Researcher: The surface this minibinder covers is mostly loops, with aromatic side chains set among asparagines, on an SH3 domain-containing protein.

The target sequence: MKIRNNIVRALAASAFGLTLTAAGIATAGTATAASLPKACKGNVWVEPQKQVADTAVNLRSGPGTKYTSKGILYKNTRFSEYCTNWNYNWGYGKVASGPNKGKWGWVSTFHLHY

The starting binder: SEFEKEAREEFEKLMEKLKNMEFKDVEEFKEAVRTDEEFHKFDDEYYIYLPEEMQEEFEEEFEKLKKKIQ

This is the structural model for those sequences.
């Protein structure tokens, strides 16, 4: 089952200095994404949640199907989820494998699993 | 508008569904919402097309409900 983040996690995502604290250090645990989108009003994690796509899903510019697709995450693509929108249905993060590795965007959480 | 009326009716239905459930803790609440297909459809069919003011209203009501679980 996915690791349970408690309520305190929402506060931790507000602060980050990736550039100076990144050197494989305990401060890396304080290094959240430098800035998260305004739409990250749901879950926010100190450590990104490692997710896997269980089917082909769009990587979108915003939390909704009206937003432009930046590419497709194919089945078994890894996705590092940093936060969610207000009702947890869209996750924002960085693609961790496959053709779109390194791109940031929003993915429907319905098809994301640990 | 008629669309906004429909959105409000759908939102209230979803909120009533959550109010009629019992949750052990806020994490159980979050998981119930995350896996609820009707909430996903609400995002896709209504929420993203709504004016910002109405989005904020729904977010605030949702947050109030979540806080009661804590």
């Amino acid at each position: 089952m996915k690791i349970r983040n408690n309520i305190v996690r929402a506060l931790a995502a507000s602060a980050f200095g990736l550039t100076l604290t990144a050197a494989g250090i305990a401060t890396a645990g304080t290094a959240t994404a430098a800035s998260l989108p305004k739409a990250c009003k749901g879950n926010v994690w100190v450590e990104p949640q490692k997710q896997v796509a269980d089917t082909a899903v769009n990587l979108r510019s915003g939390p909704g199907t009206k937003y432009t697709s930046k590419g497709i995450l194919y089945k078994n693509t890894r996705f590092s989820e940093y936060c969610t929108n207000w009702n947890y249905n869209w996750g924002y993060g960085k693609v961790a494998s496959g053709p779109n590795k390194g791109k940031w965007g929003w993915v429907s959480t319905f098809h994301l699993h640990y | 508008s008629e669309f906004e009326k429909e959105a409000r009716e759908e939102f209230e239905k979803l909120m009533e569904k959550l109010k009629n459930m019992e949750f052990k803790d806020v994490e159980e609440f979050k998981e119930a919402v995350r896996t609820d297909e009707e909430f996903h459809k609400f995002d896709d069919e209504y929420y993203i097309y709504l004016p910002e003011e109405m989005q904020e209203e729904f977010e605030e009501e949702f947050e109030k409900l979540k806080k009661k679980i804590q």

How are replacements judged?

Modeller: Structures and binding changes alike are computed predictions, not laboratory measurements. Each round is compared with the parent, the best design so far.

Researcher: Binder Lys30 hydrogen-bonds to target Asn43 and touches Tyr88, while binder His40 bonds to target Asn89 and lies against Phe110. How does binding shift, if at all, with p.Lys30Phe+p.His40Trp?

Modeller: It is predicted to shift sharply downward, with no dependable pose. Bulky rings may fit these polar sites poorly, though either replacement could be responsible.

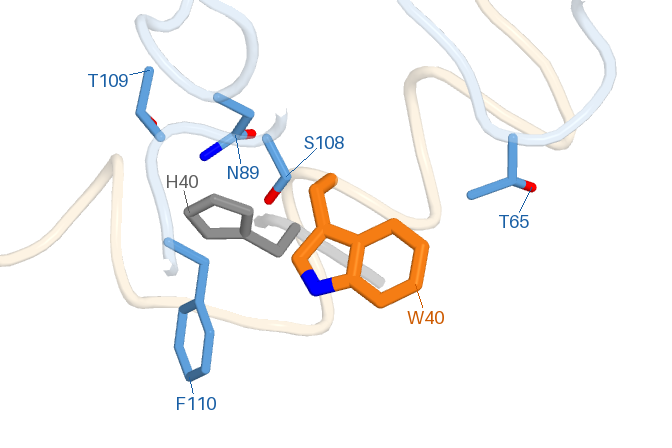
Here p.His40Trp appears near target Asn89 and Phe110, with the old side chain gray, the new one orange and target residues blue. Throughout, dashed lines are the polar contacts of just the one model drawn; the text follows the consensus of the predictions, so the two can differ.

Researcher: Binder Asp44 touches target Thr65, and binder Phe62 rests on target Trp86, Asn87 and Tyr88. Would p.Asp44Met+p.Phe62Tyr be a step backward?

Modeller: Yes, predicted binding worsens greatly. The binder cannot be placed reliably, so no contacts tell us whether the lost carboxylate or the added hydroxyl matters.

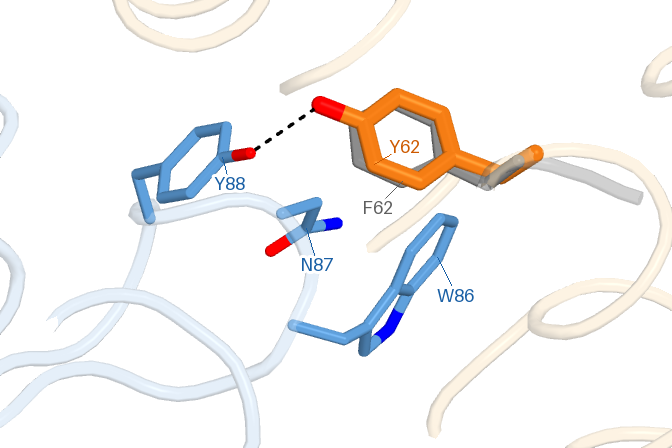
The p.Phe62Tyr site is shown with target Trp86, Asn87 and Tyr88.

Researcher: Binder Arg34 lies against target Tyr88 and bonds to the Thr109 backbone. Does p.Arg34Thr+p.His40Gln, which also changes the histidine facing target Asn89, make a better binder?

Modeller: No, a far worse one in the prediction, with an uncertain pose. Threonine may lack arginine's reach, or glutamine may miss histidine's ring packing.

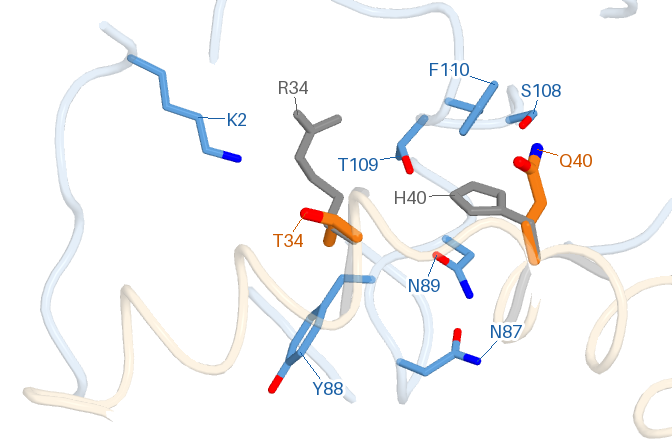
The p.Arg34Thr+p.His40Gln variant is overlaid on the parent's pose near target Tyr88, Asn89 and Thr109.

Researcher: Returning to the lysine and histidine that bond to target Asn43 and Asn89, how does binding shift with p.Lys30Tyr+p.His40Ile?

Modeller: Modelled binding shifts far downward, and no convincing complex emerges. Every pair replacing binder His40 has fared badly, suggesting its polar ring matters, but none isolates it.

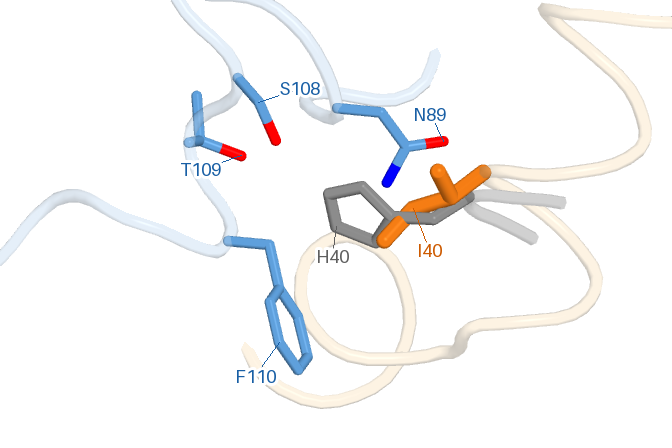
Target Asn89, Thr109 and Phe110 are drawn around p.His40Ile.

Researcher: Binder Lys19 has no lasting target contact, while binder Asp43 hydrogen-bonds to target Asn87 and Asn89. Would p.Lys19Glu+p.Asp43Gln be a step backward?

Modeller: No, a large predicted step forward, and both replacements enter the parent. Binder Gln43 bonds to target Asn85, Trp86 and the Pro63 backbone, and leans on Trp90, although binder Phe39 and His40 lose bonds to target Asn89. The longer, neutral amide can donate hydrogen bonds as well as accept them, which may let it join these target segments. Binder Glu19 makes no steady contact, but its contribution cannot be excluded.

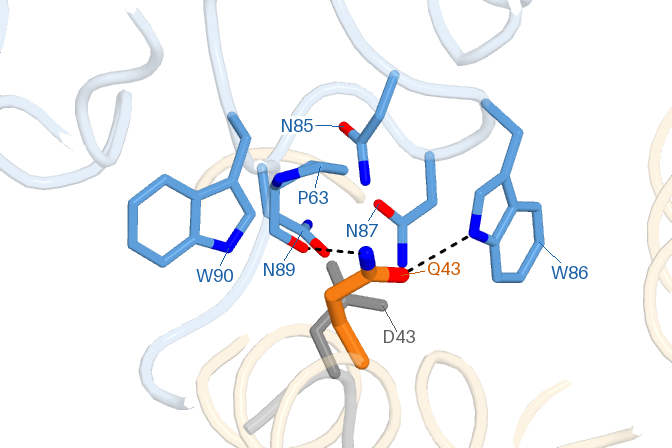
The p.Asp43Gln site is shown with target Pro63, Asn85, Trp86 and Trp90.

Researcher: Binder Ile48 now touches target Lys66 and Tyr67, and its backbone bonds to that lysine. Does p.Ile48Tyr make a better binder?

Modeller: No, a worse one as modelled. Tyrosine keeps both neighbours but loses the backbone bond, and the salt bridge from binder Glu52 to target Lys38 disappears. The larger ring may disturb the backbone's seating.

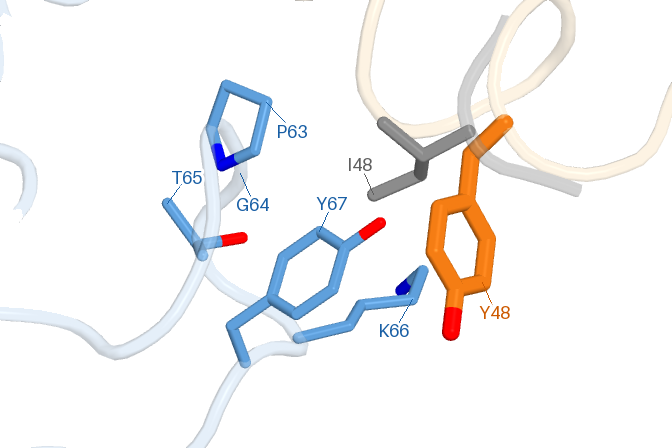
Target Lys66 and Tyr67 appear beside p.Ile48Tyr.

Researcher: Binder Tyr47 rests against target Trp86. How does binding shift with p.Tyr47Arg?

Modeller: Steeply downward in the prediction. Arginine still touches that tryptophan, but the pose moves. Binder Arg34 gains a salt bridge to target Glu81, while binder Asp44 loses its bond to the target Thr65 backbone. An aromatic partner probably suits the tryptophan better than a flexible, charged one.

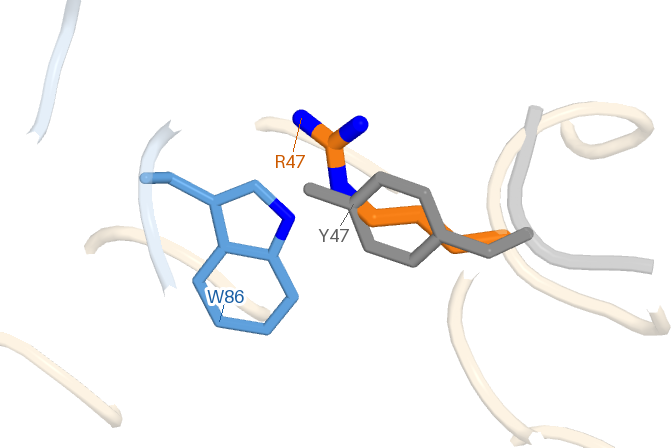
Here p.Tyr47Arg is drawn with target Trp86.

Researcher: In the parent, binder Asp44 touches target Thr65 and bonds to its backbone. Would p.Asp44Trp be a step backward?

Modeller: Yes, computed binding worsens greatly. Tryptophan touches the threonine without hydrogen-bonding, and I suspect this site prefers a smaller, polar group.

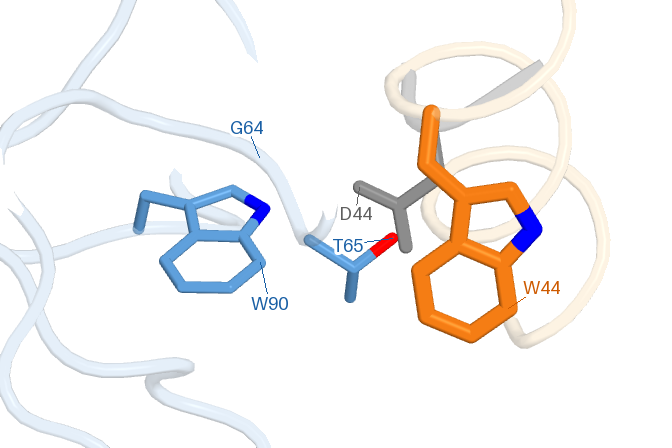
Target Gly64, Thr65 and Trp90 are shown around p.Asp44Trp.

Researcher: Does p.Glu31Arg+p.Asp44Glu make a better binder? It lengthens that same aspartate, while binder Glu31 has no regular target partner.

Modeller: No, it is predicted to be about the same, so the parent stays. Binder Arg31 finds no partner either. Binder Glu44 keeps the backbone bond, adds a bond to the target Thr65 side chain and touches Gly64 and Trp90. However, the pose moves and binder Glu37 leaves target Phe110, so gains and losses may cancel.

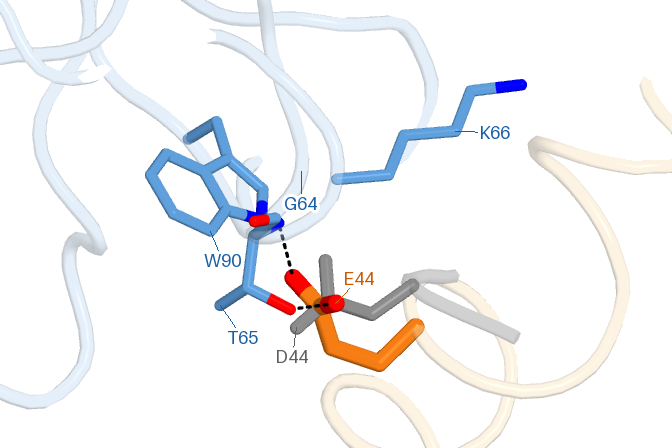
The p.Asp44Glu site appears with target Gly64, Thr65 and Trp90.

Researcher: Binder Val33 sits against target Asn87 and Tyr88, and binder Ile48 against target Lys66 and Tyr67. How does binding shift with p.Val33Ser+p.Ile48Asn?

Modeller: Predicted binding shifts upward, and both are carried forward. Binder Ser33 bonds to the target Asn87 backbone and, through its own backbone, to target Asn89. Binder Asn48 keeps the backbone bond to target Lys66 and adds one to the Pro63 backbone. Binder His40 also regains its bond to target Asn89. Small polar groups seem to suit these backbone edges, though the credit cannot be divided.

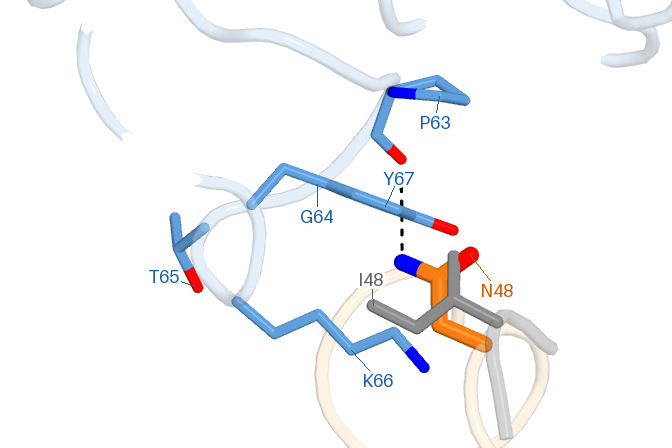
Target Pro63, Lys66 and Tyr67 are drawn beside p.Ile48Asn.

Researcher: Binder Asp44 still bonds to the target Thr65 backbone. Would p.Asp44Asn be a step backward?

Modeller: No, a modelled step forward, giving the new parent. Asparagine stays against target Thr65 but trades that bond for packing and a hydrogen bond with target Trp90. With size nearly unchanged, a neutral amide plausibly sits beside the indole ring more comfortably than a charge does.

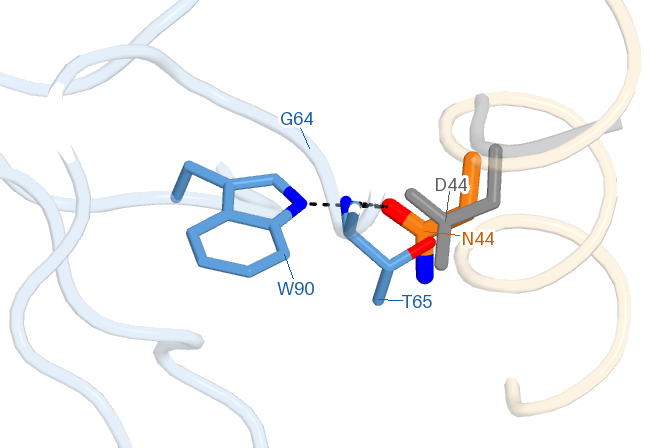
Here p.Asp44Asn is shown with target Thr65 and Trp90.

Researcher: Binder Lys30 bonds to target Asn43, and binder Arg34 to the target Thr109 and Leu112 backbones. Both touch target Tyr88. Does p.Lys30Gln+p.Arg34Lys make a better binder?

Modeller: No, predicted binding is little different, and the parent is retained. Binder Gln30 still bonds to target Asn43, and binder Lys34 to the target Leu112 backbone. These long polar substitutes apparently preserve enough of the original roles.

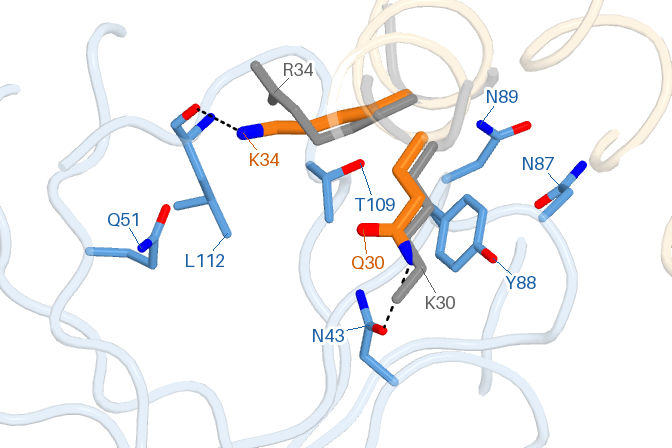
Target Asn43, Tyr88, Thr109 and Leu112 appear with p.Lys30Gln+p.Arg34Lys.

Researcher: Binder Asn44 bonds to target Trp90, and binder Tyr49 lies along target Lys66. How does binding shift with p.Asn44Asp+p.Tyr49Lys?

Modeller: Far downward, as computed. The aspartate returns to bonding with target Thr65 and leaves Trp90. Binder Lys49 only grazes target Lys66, and binder Asn48 loses its hold there too. Reversing the previous gain probably contributes, and repulsion between the lysines may add to it.

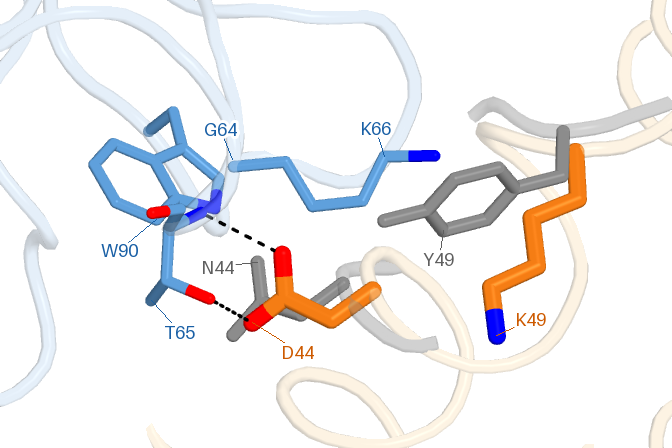
The p.Asn44Asp+p.Tyr49Lys sites are shown with target Thr65, Lys66 and Trp90.

Researcher: Would p.Lys30Gly+p.Arg34Gly be a step backward? Those binder side chains reach target Asn43, Tyr88, Thr109 and Leu112.

Modeller: Yes, expected binding worsens greatly. Binder Gly30 scarcely brushes target Asn5 and Tyr88, and binder Gly34 offers just a backbone bond to target Thr109. Lost side-chain contacts are a likely cause, and glycine may also loosen the helix.

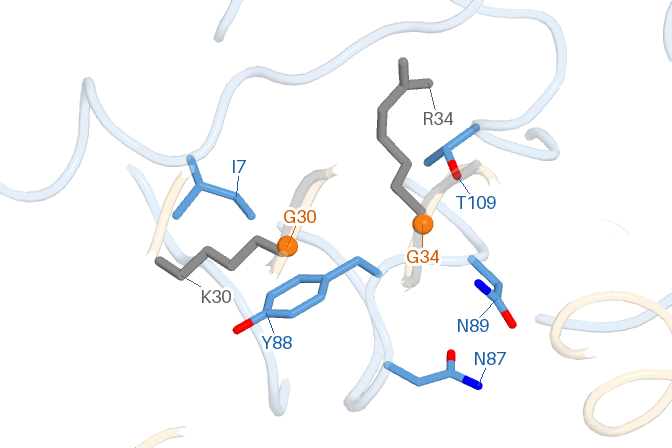
The parent is overlaid on the p.Lys30Gly+p.Arg34Gly pose near target Tyr88 and Thr109.

Researcher: Binder Phe39 and Tyr47 both meet target Trp86, and the phenylalanine also touches target Asn87. Does p.Phe39Ile+p.Tyr47Gln make a better binder?

Modeller: No, a worse one by prediction. Binder Gln47 still meets the tryptophan, but binder Ile39 leaves it, contacting target Asn87 and Asn89. Binder Ser33 loses its bond to the target Asn87 backbone. Thinner aromatic cover around the tryptophan may explain the decline.

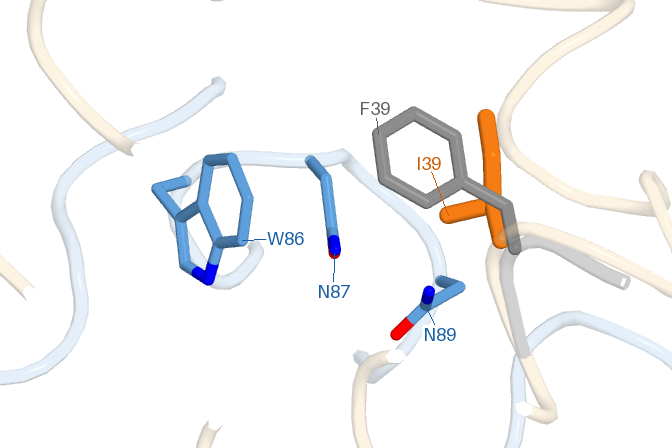
Target Trp86, Asn87 and Asn89 are drawn around p.Phe39Ile.

Researcher: Binder Lys30 bonds to target Asn43, and binder Gln43 to target Pro63, Asn85 and Trp86. How does binding shift with p.Lys30Ile+p.Gln43Met?

Modeller: Predicted binding drops sharply, leaving no trustworthy pose. Methionine is about glutamine's size but lacks its amide, and isoleucine's side chain cannot hydrogen-bond, so lost polarity at either site could be the cause.

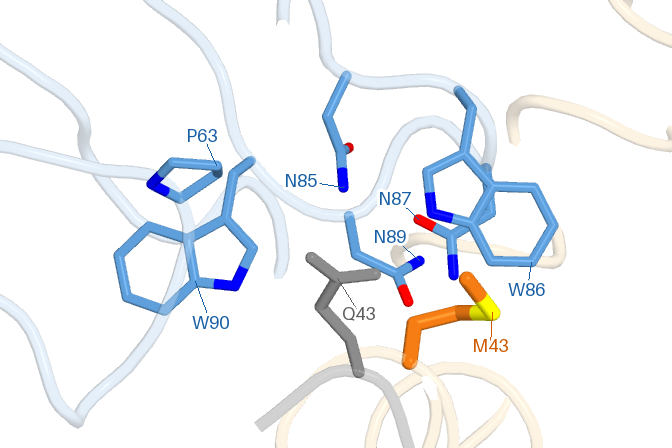
The variant carrying p.Gln43Met is overlaid on the parent's pose near target Pro63, Asn85 and Trp86.

Researcher: Binder Ser33 bonds to target Asn87 and Asn89, while binder Glu59 forms a salt bridge with target Lys41 and touches Trp86. Would p.Ser33Tyr+p.Glu59Val be a step backward?

Modeller: Yes, a large one in the prediction. Binder Tyr33 rests on target Asn87 and Tyr88, and binder Val59 on target Trp86, but the serine's bonds and the glutamate's salt bridge are gone. Packing seemingly cannot make up for them.

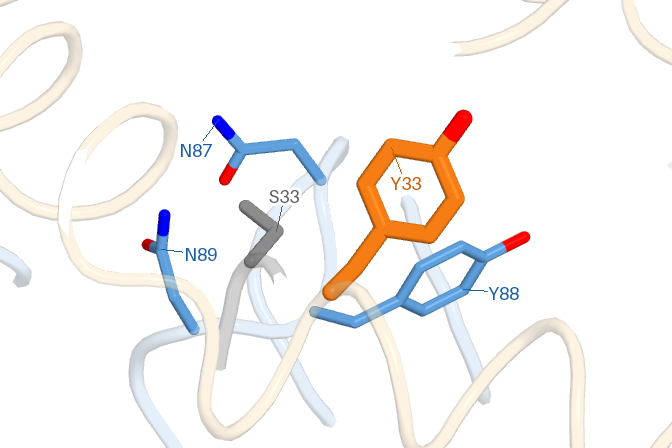
Here p.Ser33Tyr appears with target Asn87, Tyr88 and Asn89.

Researcher: Binder Arg34 bonds to the target Thr109 and Leu112 backbones, and binder Phe42 touches target Trp86. Does p.Arg34Lys+p.Phe42His make a better binder?

Modeller: No, a far worse one as modelled, without a reliable placement. Binder Lys34 is tolerated alongside Gln30, so suspicion falls on putting the more polar histidine beside the tryptophan, though that replacement is not tested alone.

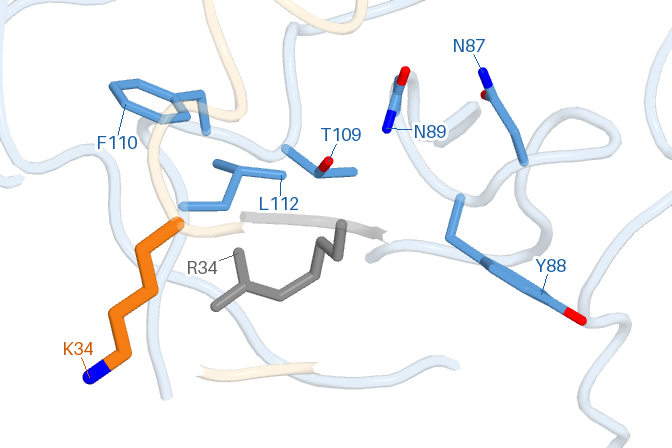
The variant carrying p.Arg34Lys is overlaid on the parent's pose near target Tyr88, Thr109 and Leu112.

Researcher: Which design comes out best overall?

Modeller: The one carrying p.Lys19Glu+p.Val33Ser+p.Asp43Gln+p.Asp44Asn+p.Ile48Asn. It is predicted to bind far better than the start, with a confidently modelled interface.

Its sequence: SEFEKEAREEFEKLMEKLENMEFKDVEEFKEASRTDEEFHKFQNEYYNYLPEEMQEEFEEEFEKLKKKIQ

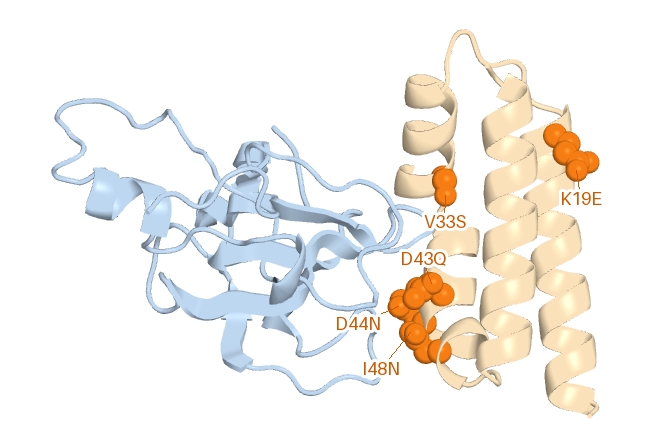
The whole final complex shows the target in pale blue and the binder in pale orange, with side chains that differ from the start as orange spheres.

Researcher: What does this target want from a binder?

Modeller: The predictions favor neutral hydrogen-bonding groups on the binder: Gln43, Asn44 and Asn48 facing the target's Pro63 loop and nearby Asn85 and Trp90, and a small Ser33 beside target Asn87. Of these, only Asn44 shows its benefit in isolation.

They also favor keeping binder Phe39, Phe42, Tyr47 and Phe62 as aromatic cover around target Trp86, with the clearest evidence for Tyr47. Paired replacements suggest retaining binder His40 against target Asn89 and Phe110, long polar side chains at binder positions 30 and 34, and binder Glu59 opposite target Lys41.

They disfavor bulky rings at binder positions 44 and 48 and arginine at 47. Less certainly, they argue against a positive charge facing target Lys66, and against exchanging the binder's hydrogen-bonding side chains for glycine or purely hydrophobic ones.